Researcher: The target is a galectin from Daphnia, a member of a family of sugar-binding proteins. What site does the design cover?

Modeller: A patch of strands and neighbouring loops, including the beginning of the target's chain. Every structure and outcome here is computed rather than measured.

Researcher: The target sequence is: MTSILNPIIPFCVSLPGNKLNTGHDVVVGGEAFYGAQRFSINFIQSSSQTRLFHLDFRFDQNETVLNSNYPDGCWAQEERTPLPLILGKKFNIEIKFSADRFVIIVDFQYHCDFVYRFDMSEADALLIEGDVNINSIQFN

The starting minibinder, 64 residues long, is: MSEDAREFAANFLSEERIRAVESEDPPEELRALYRELFGSDLSEEDAREILRNARVALAAYRRR

Modelled complex:
Amino acid sequence: MTSILNPIIPFCVSLPGNKLNTGHDVVVGGEAFYGAQRFSINFIQSSSQTRLFHLDFRFDQNETVLNSNYPDGCWAQEERTPLPLILGKKFNIEIKFSADRFVIIVDFQYHCDFVYRFDMSEADALLIEGDVNINSIQFN
Amino acid sequence: MSEDAREFAANFLSEERIRAVESEDPPEELRALYRELFGSDLSEEDAREILRNARVALAAYRRR
């Protein structure tokens, strides 16, 4: 178990072992302040700064948007789900790395899946950016 | 990576750390700054890892 407390956003950190490991997860605790527009949690290839996984909570659109721009920086087809976060309310976001998809759990309830579009061993870091205060990041 | 190294990395967008990242010898400047703050040596491997991730965060910061 590895924990990071109160990082300054935007924040980038290497994944344990520099890759996503099936059966493991990342747990992000935080709060989007009043007036926040959007923030994202991303698994990236750090060398190209491209995102194999982009999870964007958009308070300004009242929607969650998932996408990728690996490897060439070009955004692909968006996947949209309802927004499960409330401004000013602390959240817990768990991203489980399964064999063929990410499973996203918000406040201990299933939210959605994101089926892998690439060989996820190409992702080596976590990037969090946007209008958010993060209290903790746990790699399990 | 040690708890001190993680704490150092979590605060990376401070002015001093940005200057180190953009210096002529960033791994060595980061190690010097770490030594000043924590009184111990940051390994070269950890310094390069922190530098790589700091560049990602700094790029994200400046796009805003």
């Amino acid at each position: 178990m590895t924990s990071i407390l109160n990082p300054i956003i935007p924040f980038c950190v290497s994944l344990p072992g520099n890759k996503l490991n099936t059966g493991h997860d990342v747990v992000v605790g935080g709060e989007a302040f009043y007036g926040a527009q959007r923030f994202s949690i991303n698994f990236i290839q750090s060398s190209s700064q491209t995102r194999l996984f982009h999870l964007d909570f958009r308070f300004d659109q009242n929607e969650t948007v998932l996408n990728s721009n690996y490897p060439d920086g070009c955004w692909a087809q968006e996947e949209r789900t309802p927004l499960p976060l409330i401004l000013g309310k602390k959240f817990n976001i768990e991203i489980k790395f399964s064999a063929d998809r990410f499973v996203i759990i918000v406040d201990f309830q299933y939210h959605c899946d994101f089926v892998y579009r690439f060989d996820m061993s190409e992702a080596d870091a976590l990037l969090i950016e946007g209008d958010v205060n993060i209290n903790s990041i746990q790699f399990n | 990576m040690s708890e001190d190294a993680r704490e150092f990395a979590a605060n990376f967008l401070s002015e001093e750390r940005i200057r180190a990242v953009e210096s002529e010898d960033p791994p060595e400047e980061l190690r010097a700054l770490y030594r000043e703050l924590f009184g111990s040596d940051l390994s070269e491997e950890d310094a390069r890892e922190i530098l790589r991730n700091a560049r990602v965060a700094l790029a994200a910061y400046r796009r805003r």

How do they meet?

Modeller: Binder helix 1 lies against target Thr2, Pro7, Ile8 and Phe11. Helix 4 covers target Pro10 and Cys12 through Ser14, reaching across to Ile44 and Gln49. Each step mutates the incumbent, the best binder so far, and is compared with it.

Researcher: The first step changes arginine 6 to phenylalanine, serine 14 to threonine, valine 56 to isoleucine and tyrosine 61 to phenylalanine. What happens?

Modeller: The calculation favors the set, which becomes the incumbent. In helix 1, Arg6 meets only target Thr2, whereas Phe6 also reaches the hydrophobic Ile4 and Val13. Binder Thr14 grazes target Ile8, Ile56 keeps valine's partners except target Leu127, and Phe61 stays on target Pro10. Added nonpolar burial may help, but no mutation can be credited alone.

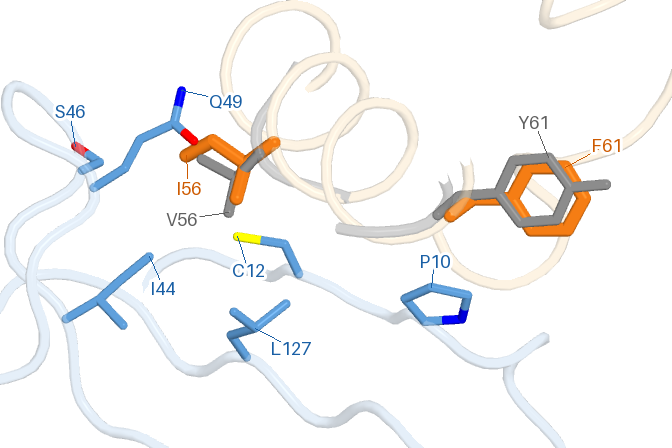
Valine 56 to isoleucine and tyrosine 61 to phenylalanine, with old side chains gray, new ones orange, and target residues, including Pro10, Cys12 and Ile44, blue. Each close-up shows one of several predicted models, with close polar atoms joined by dashes; a bond that most other predictions lack is treated as absent in the text.

Researcher: What about asparagine 11 to glutamine?

Modeller: It is strongly favored and carried forward. In helix 1, Asn11 only brushes target Ile8, while Gln11 hydrogen-bonds to the backbone of target Leu5 and Asn6. The extra methylene probably brings the amide within reach. Binder Arg17 also gains bonds to the backbone of target Ile8 and Pro10.

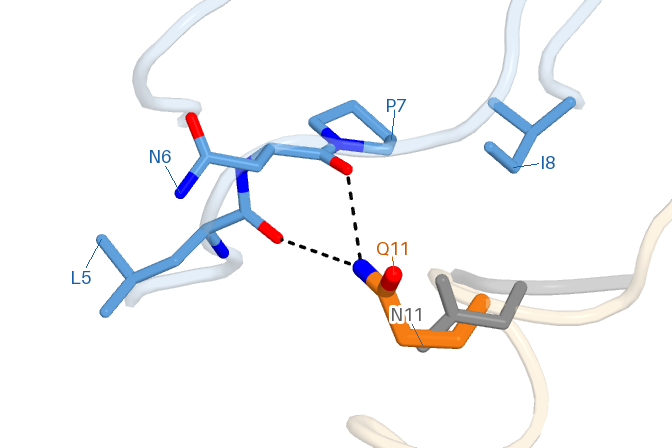
Asparagine 11 to glutamine, beside target Leu5, Asn6, Pro7 and Ile8.

Researcher: And proline 27 to glutamate?

Modeller: The calculation strongly disfavors it. Pro27, in helix 3, has no lasting target contact, yet the variant cannot be placed reliably. The contacts don't explain this; perhaps proline supports the binder's fold.

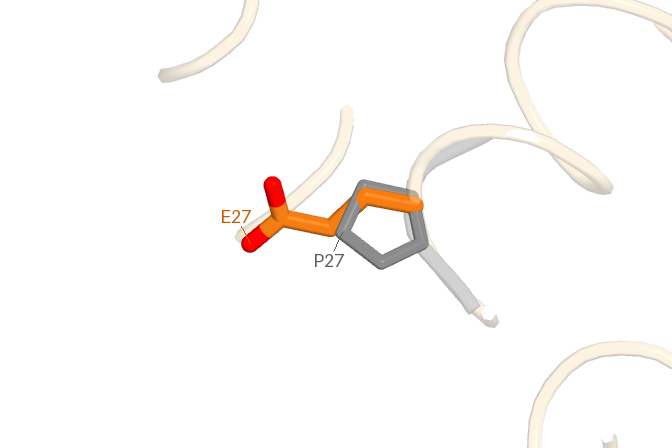
Proline 27 to glutamate, overlaid on the earlier pose, with no target residue near enough to draw.

Researcher: How does isoleucine 56 to leucine fare?

Modeller: It is heavily disfavored. This helix 4 position keeps target Cys12, Ser46 and Gln49 but loses Ile44. Binder Arg17 also loses its backbone bonds, and Gln11 its bond to target Leu5. The side chains are isomers, so shape seems to matter beyond hydrophobicity.

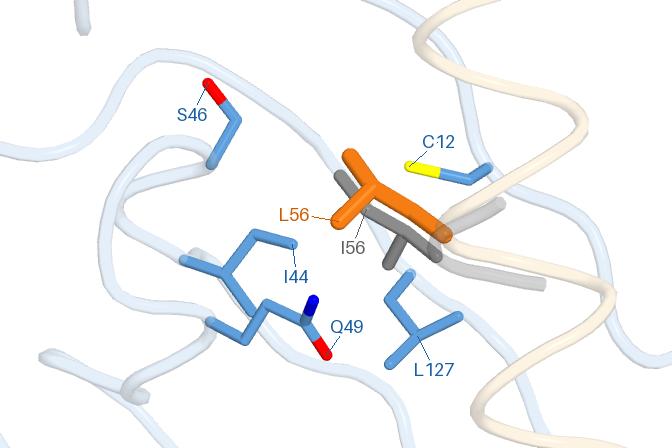
Isoleucine 56 to leucine, among target Cys12, Ile44, Ser46 and Gln49.

Researcher: Next, leucine 13 to tryptophan with asparagine 53 to methionine?

Modeller: The pair is strongly disfavored. In the binder's loop, Trp13 rests on target Ile8 as leucine does. Met53, in helix 4, adds target Ala125 but lacks the amide that bonds to target Ser14. The backbone bonds to target Leu5, Ile8 and Pro10 go too. Those losses may outweigh the added packing.

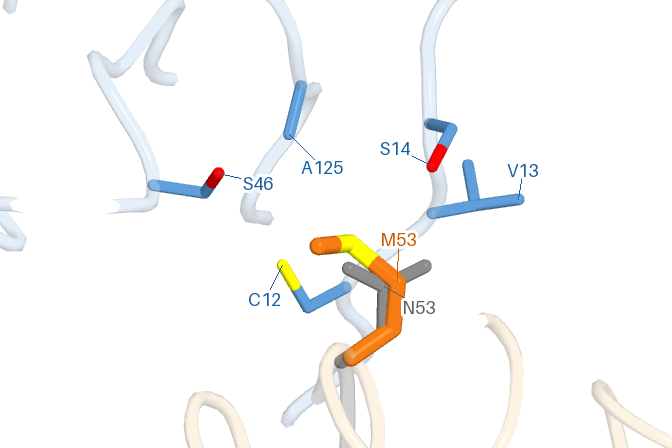
Asparagine 53 to methionine, near target Cys12, Val13, Ser14 and Ala125.

Researcher: What does asparagine 53 to valine do alone?

Modeller: The calculation disfavors it. Valine retains contact with target Cys12 and Val13, but its side chain cannot hydrogen-bond to Ser14, and binder Arg17 again loses its backbone bonds. As with methionine, the likely lesson is that this position needs a polar tip as well as packing.

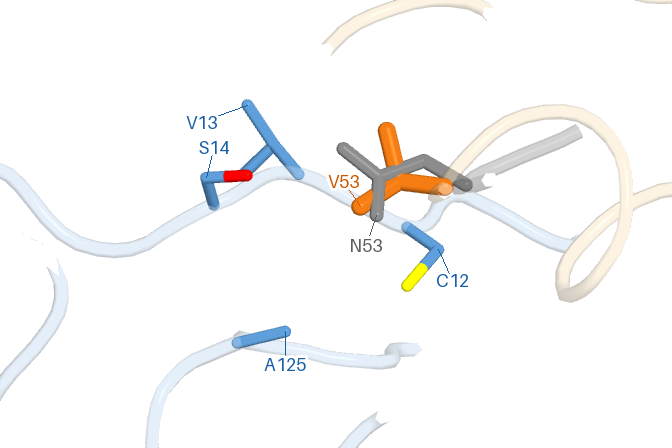
Asparagine 53 to valine, facing target Cys12, Val13 and Ser14.

Researcher: Now take phenylalanine 6 to leucine, alanine 10 to arginine, phenylalanine 12 to tryptophan and asparagine 53 to lysine.

Modeller: That combination is strongly disfavored, with no dependable pose. It alters Phe6's hydrophobic contacts, Ala10's seat against target Pro7 and Phe11, and Asn53's bond to target Ser14; binder Phe12 is peripheral. Long charged side chains may fit poorly at such close contacts, but the blame cannot be divided.

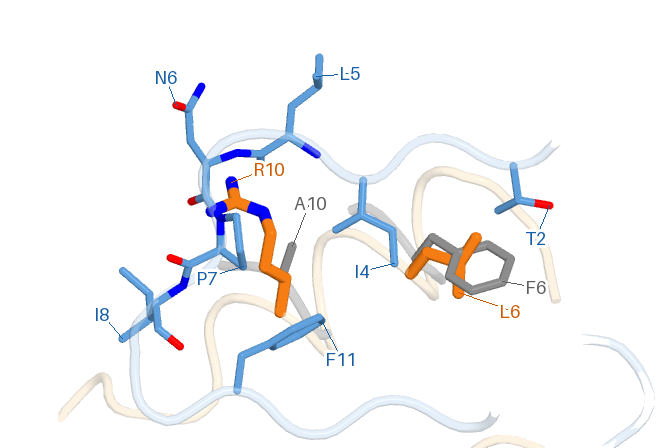
Alanine 10 to arginine and phenylalanine 6 to leucine, overlaid on the earlier pose near target Ile4, Pro7 and Phe11.

Researcher: And glutamine 11 to methionine, isoleucine 56 to threonine, alanine 57 to valine and alanine 60 to proline?

Modeller: These are disfavored by a wide margin, and the new contacts are uncertain. Methionine lacks Gln11's bonding amide, and threonine offers less nonpolar surface than Ile56. Both alanines lie against target Pro10, where valine might crowd and proline might distort helix 4.

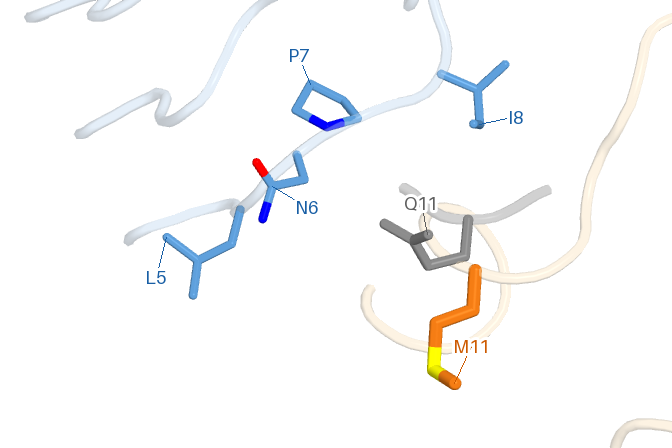
Glutamine 11 to methionine, overlaid on the earlier pose beside target Leu5 through Ile8.

Researcher: What follows from arginine 17 to leucine plus glutamate 49 to tyrosine?

Modeller: The calculation strongly disfavors them and finds no convincing placement. In the incumbent, Arg17 bonds from helix 2 to the target backbone, and Glu49 from helix 4 to target Ser14. Disturbing these polar anchors together is a plausible cause.

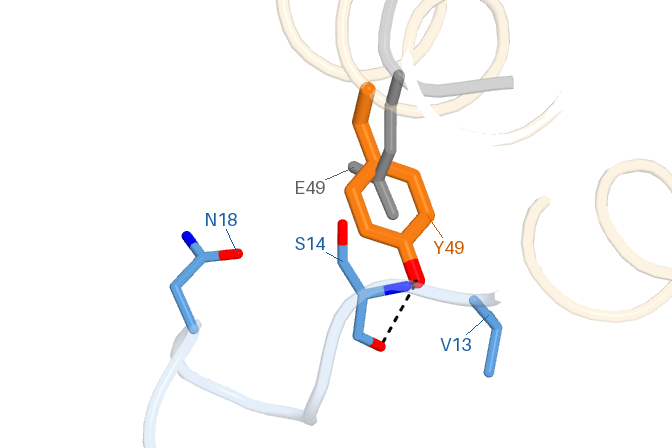
Glutamate 49 to tyrosine, with target Val13, Ser14 and Asn18.

Researcher: How about alanine 59 to lysine and alanine 60 to serine?

Modeller: This step is strongly disfavored. In helix 4, position 59 skims target Gln49 either way. Ser60 stays on target Pro10 and turns alanine's contact with Glu129 into a hydrogen bond, while binder Arg52 gains one to target Ser46. The contacts don't account for the result, and extra hydrogen bonds evidently guarantee nothing.

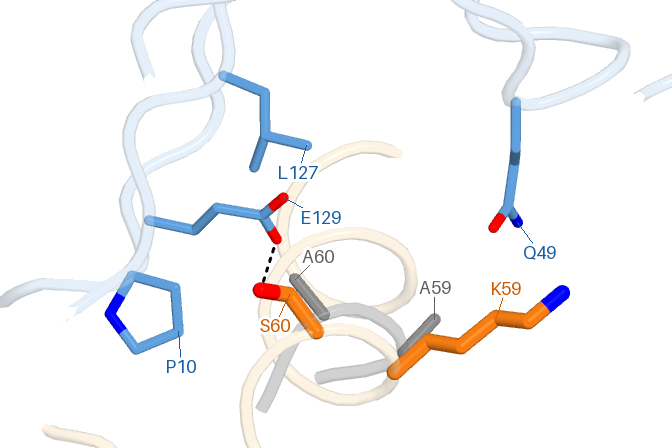
Alanine 60 to serine and alanine 59 to lysine, near target Pro10, Gln49 and Glu129.

Researcher: And arginine 63 to isoleucine?

Modeller: It is disfavored. Arg63, at the end of helix 4, sits near the likewise positive target Arg51. Isoleucine removes that pairing but finds no steady partner, and binder Ala60 loses target Pro10, although Arg64 gains target Gly130. Any relief of repulsion apparently fails to compensate.

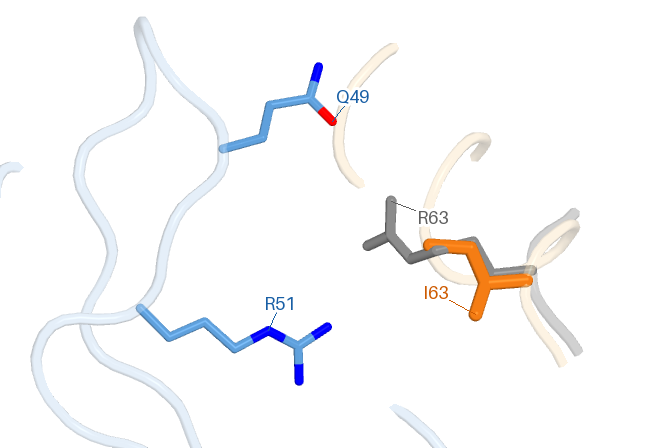
Arginine 63 to isoleucine, with target Gln49 and Arg51.

Researcher: What about phenylalanine 12 to leucine with leucine 13 to glycine?

Modeller: The calculation strongly favors this pair, giving a new incumbent. Loop position 12 hardly meets target Ile8 before or after, and Gly13 gives up most of leucine's contact with it. Binder Gln11 even loses its bond to target Leu5. The contacts leave the gain unexplained; glycine may ease the turn between helices 1 and 2, but neither mutation is isolated.

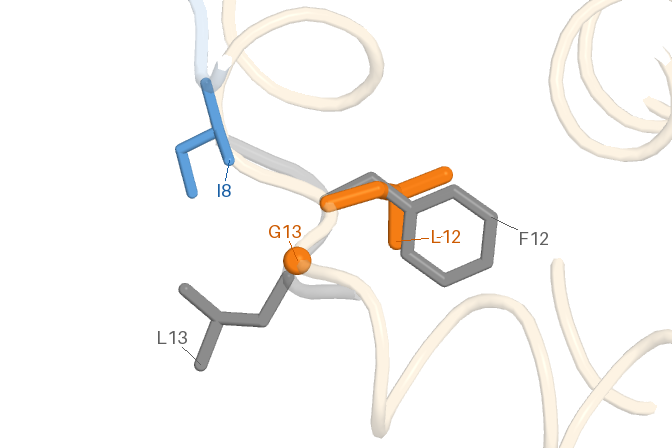
Leucine 13 to glycine and phenylalanine 12 to leucine, beside target Ile8.

Researcher: Next, glutamate 49 to glutamine and alanine 60 to tyrosine?

Modeller: They are disfavored. Gln49 keeps the bond to target Ser14 and adds Asn18. Tyr60 retains alanine's contacts with target Pro10, Leu127 and Glu129 and bonds to Arg51, which is no longer close to binder Arg63. This richer interface offers no clear reason for the setback.

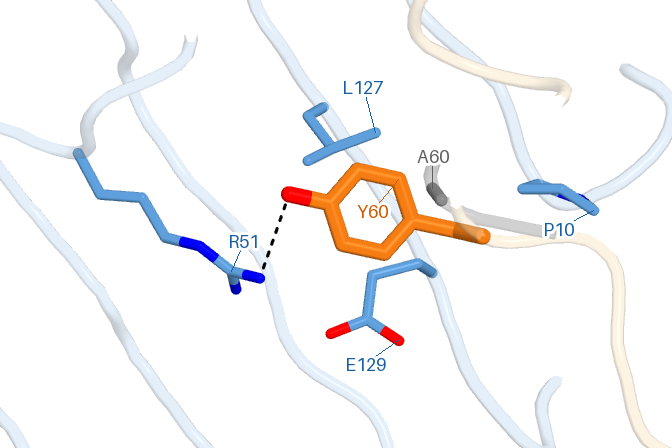
Alanine 60 to tyrosine, among target Pro10, Arg51, Leu127 and Glu129.

Researcher: What does alanine 10 to glycine do?

Modeller: The calculation disfavors it. Ala10 nestles against target Pro7 and Phe11, and its backbone hydrogen-bonds to that of Ile8. Glycine leaves only glancing contacts, and binder Gln11 loses its bond to target Asn6. The methyl group probably both seats and stiffens helix 1.

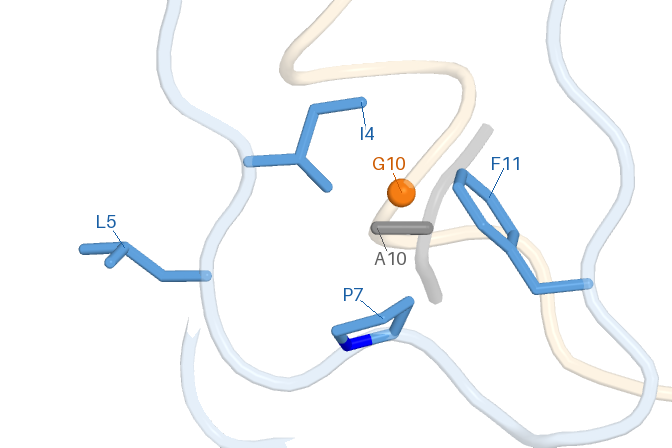
Alanine 10 to glycine, near target Ile4, Leu5, Pro7 and Phe11.

Researcher: And alanine 10 to phenylalanine with alanine 59 to asparagine?

Modeller: That pair is strongly disfavored. Phe10 keeps alanine's contacts and adds target Ile4 and Leu5, while Asn59 turns a faint touch on target Gln49 into a hydrogen bond. Binder Ala60 loses target Leu127, which hardly explains so large a drop. The ring may strain the fit, though either mutation could be responsible.

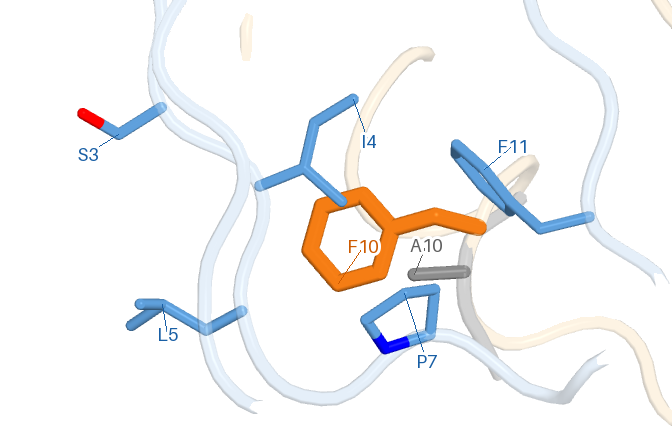
Alanine 10 to phenylalanine, beside target Ile4, Leu5, Pro7 and Phe11.

Researcher: How do arginine 52 to histidine and alanine 57 to leucine fare?

Modeller: They are heavily disfavored, and no trustworthy pose emerges. In the incumbent's helix 4, Arg52 only brushes target Ser46, while Ala57 lies against target Pro10. Leucine may be too large there, but histidine's share is unknown.

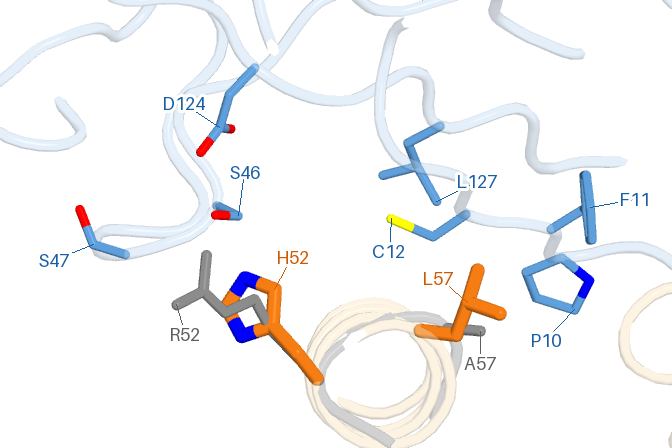
Alanine 57 to leucine and arginine 52 to histidine, overlaid on the earlier pose near target Pro10, Cys12 and Ser46.

Researcher: What about alanine 9 to glutamate with alanine 59 to histidine?

Modeller: The calculation disfavors them. Ala9, in helix 1, scarcely reaches target Phe11, whereas Glu9 contacts Val13 and hydrogen-bonds to Ser14 on the target. His59 has no steady partner. The binder shifts, so Phe6 trades target Ile4 and Val13 for Leu15, and Ala10 leaves target Pro7. The new bonds seem to cost established packing.

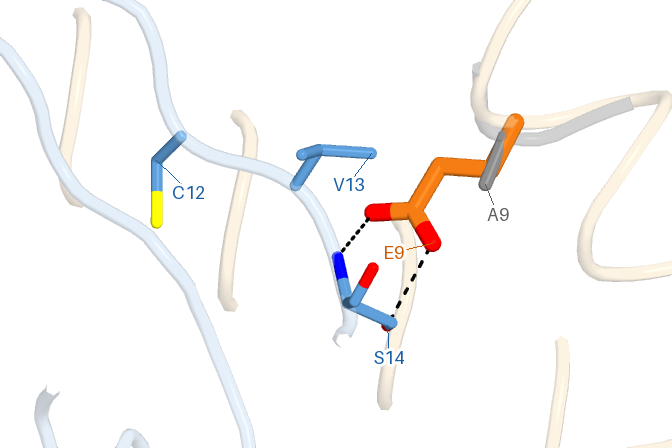
Alanine 9 to glutamate, with the old binder overlaid on the new pose beside target Cys12, Val13 and Ser14.

Researcher: And alanine 9 to phenylalanine, leucine 12 to tryptophan, arginine 17 to valine and alanine 60 to asparagine?

Modeller: The set is strongly disfavored, with its placement unresolved. Large rings replace side chains that make little target contact, valine cannot supply Arg17's hydrogen bonds, and asparagine puts a polar group where Ala60 meets target Pro10 and Leu127. Any of these could contribute.

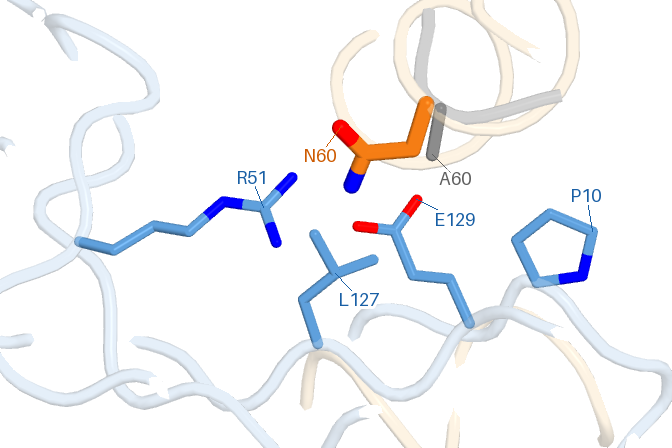
Alanine 60 to asparagine, overlaid on the earlier pose near target Pro10, Arg51, Leu127 and Glu129.

Researcher: Which design is best overall?

Modeller: The one carrying Phe6, Gln11, Leu12, Gly13, Thr14, Ile56 and Phe61. The calculation strongly favors it over the start, and its interface is confidently predicted. Its sequence is: MSEDAFEFAAQLGTEERIRAVESEDPPEELRALYRELFGSDLSEEDAREILRNARIALAAFRRR

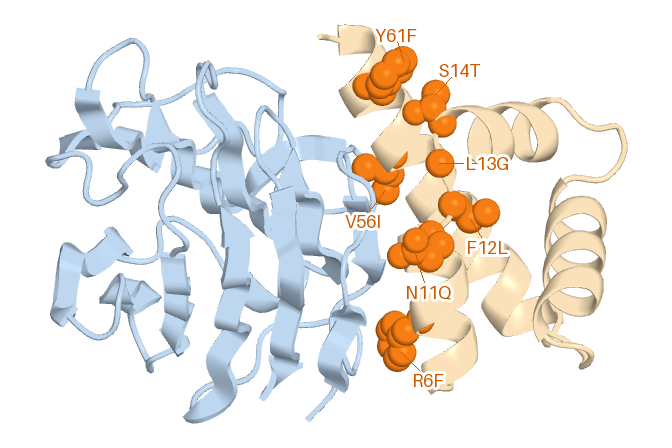
The whole final complex, with the target pale blue, the binder pale orange, and side chains that differ from the start as orange spheres.

Researcher: So what does this target want from a binder?

Modeller: The predictions favor close packing combined with hydrogen bonds to its exposed backbone. In helix 1, that means aromatic Phe6 on target Ile4 and Val13, small Ala10 against target Pro7 and Phe11, and Gln11's long amide reaching target Asn6. A lighter loop with Leu12 and Gly13 leads toward Arg17, which donates bonds to the backbone of target Ile8 and Pro10.

In helix 4, they favor polar Glu49 and Asn53 at target Ser14, and branched, nonpolar Ile56 at target Cys12 and Ile44. Small Ala57 and Ala60 join aromatic Phe61 around target Pro10. Beyond them, binder Arg64 forms a salt bridge with target Asp131.

They argue against removing the binder's polar anchors, shrinking Ala10, or making the Pro27 and Arg63 replacements, harmless as those look. Enlarging the interface alanines also fares poorly, though always alongside other mutations. Added contacts alone are a poor guide to predicted binding.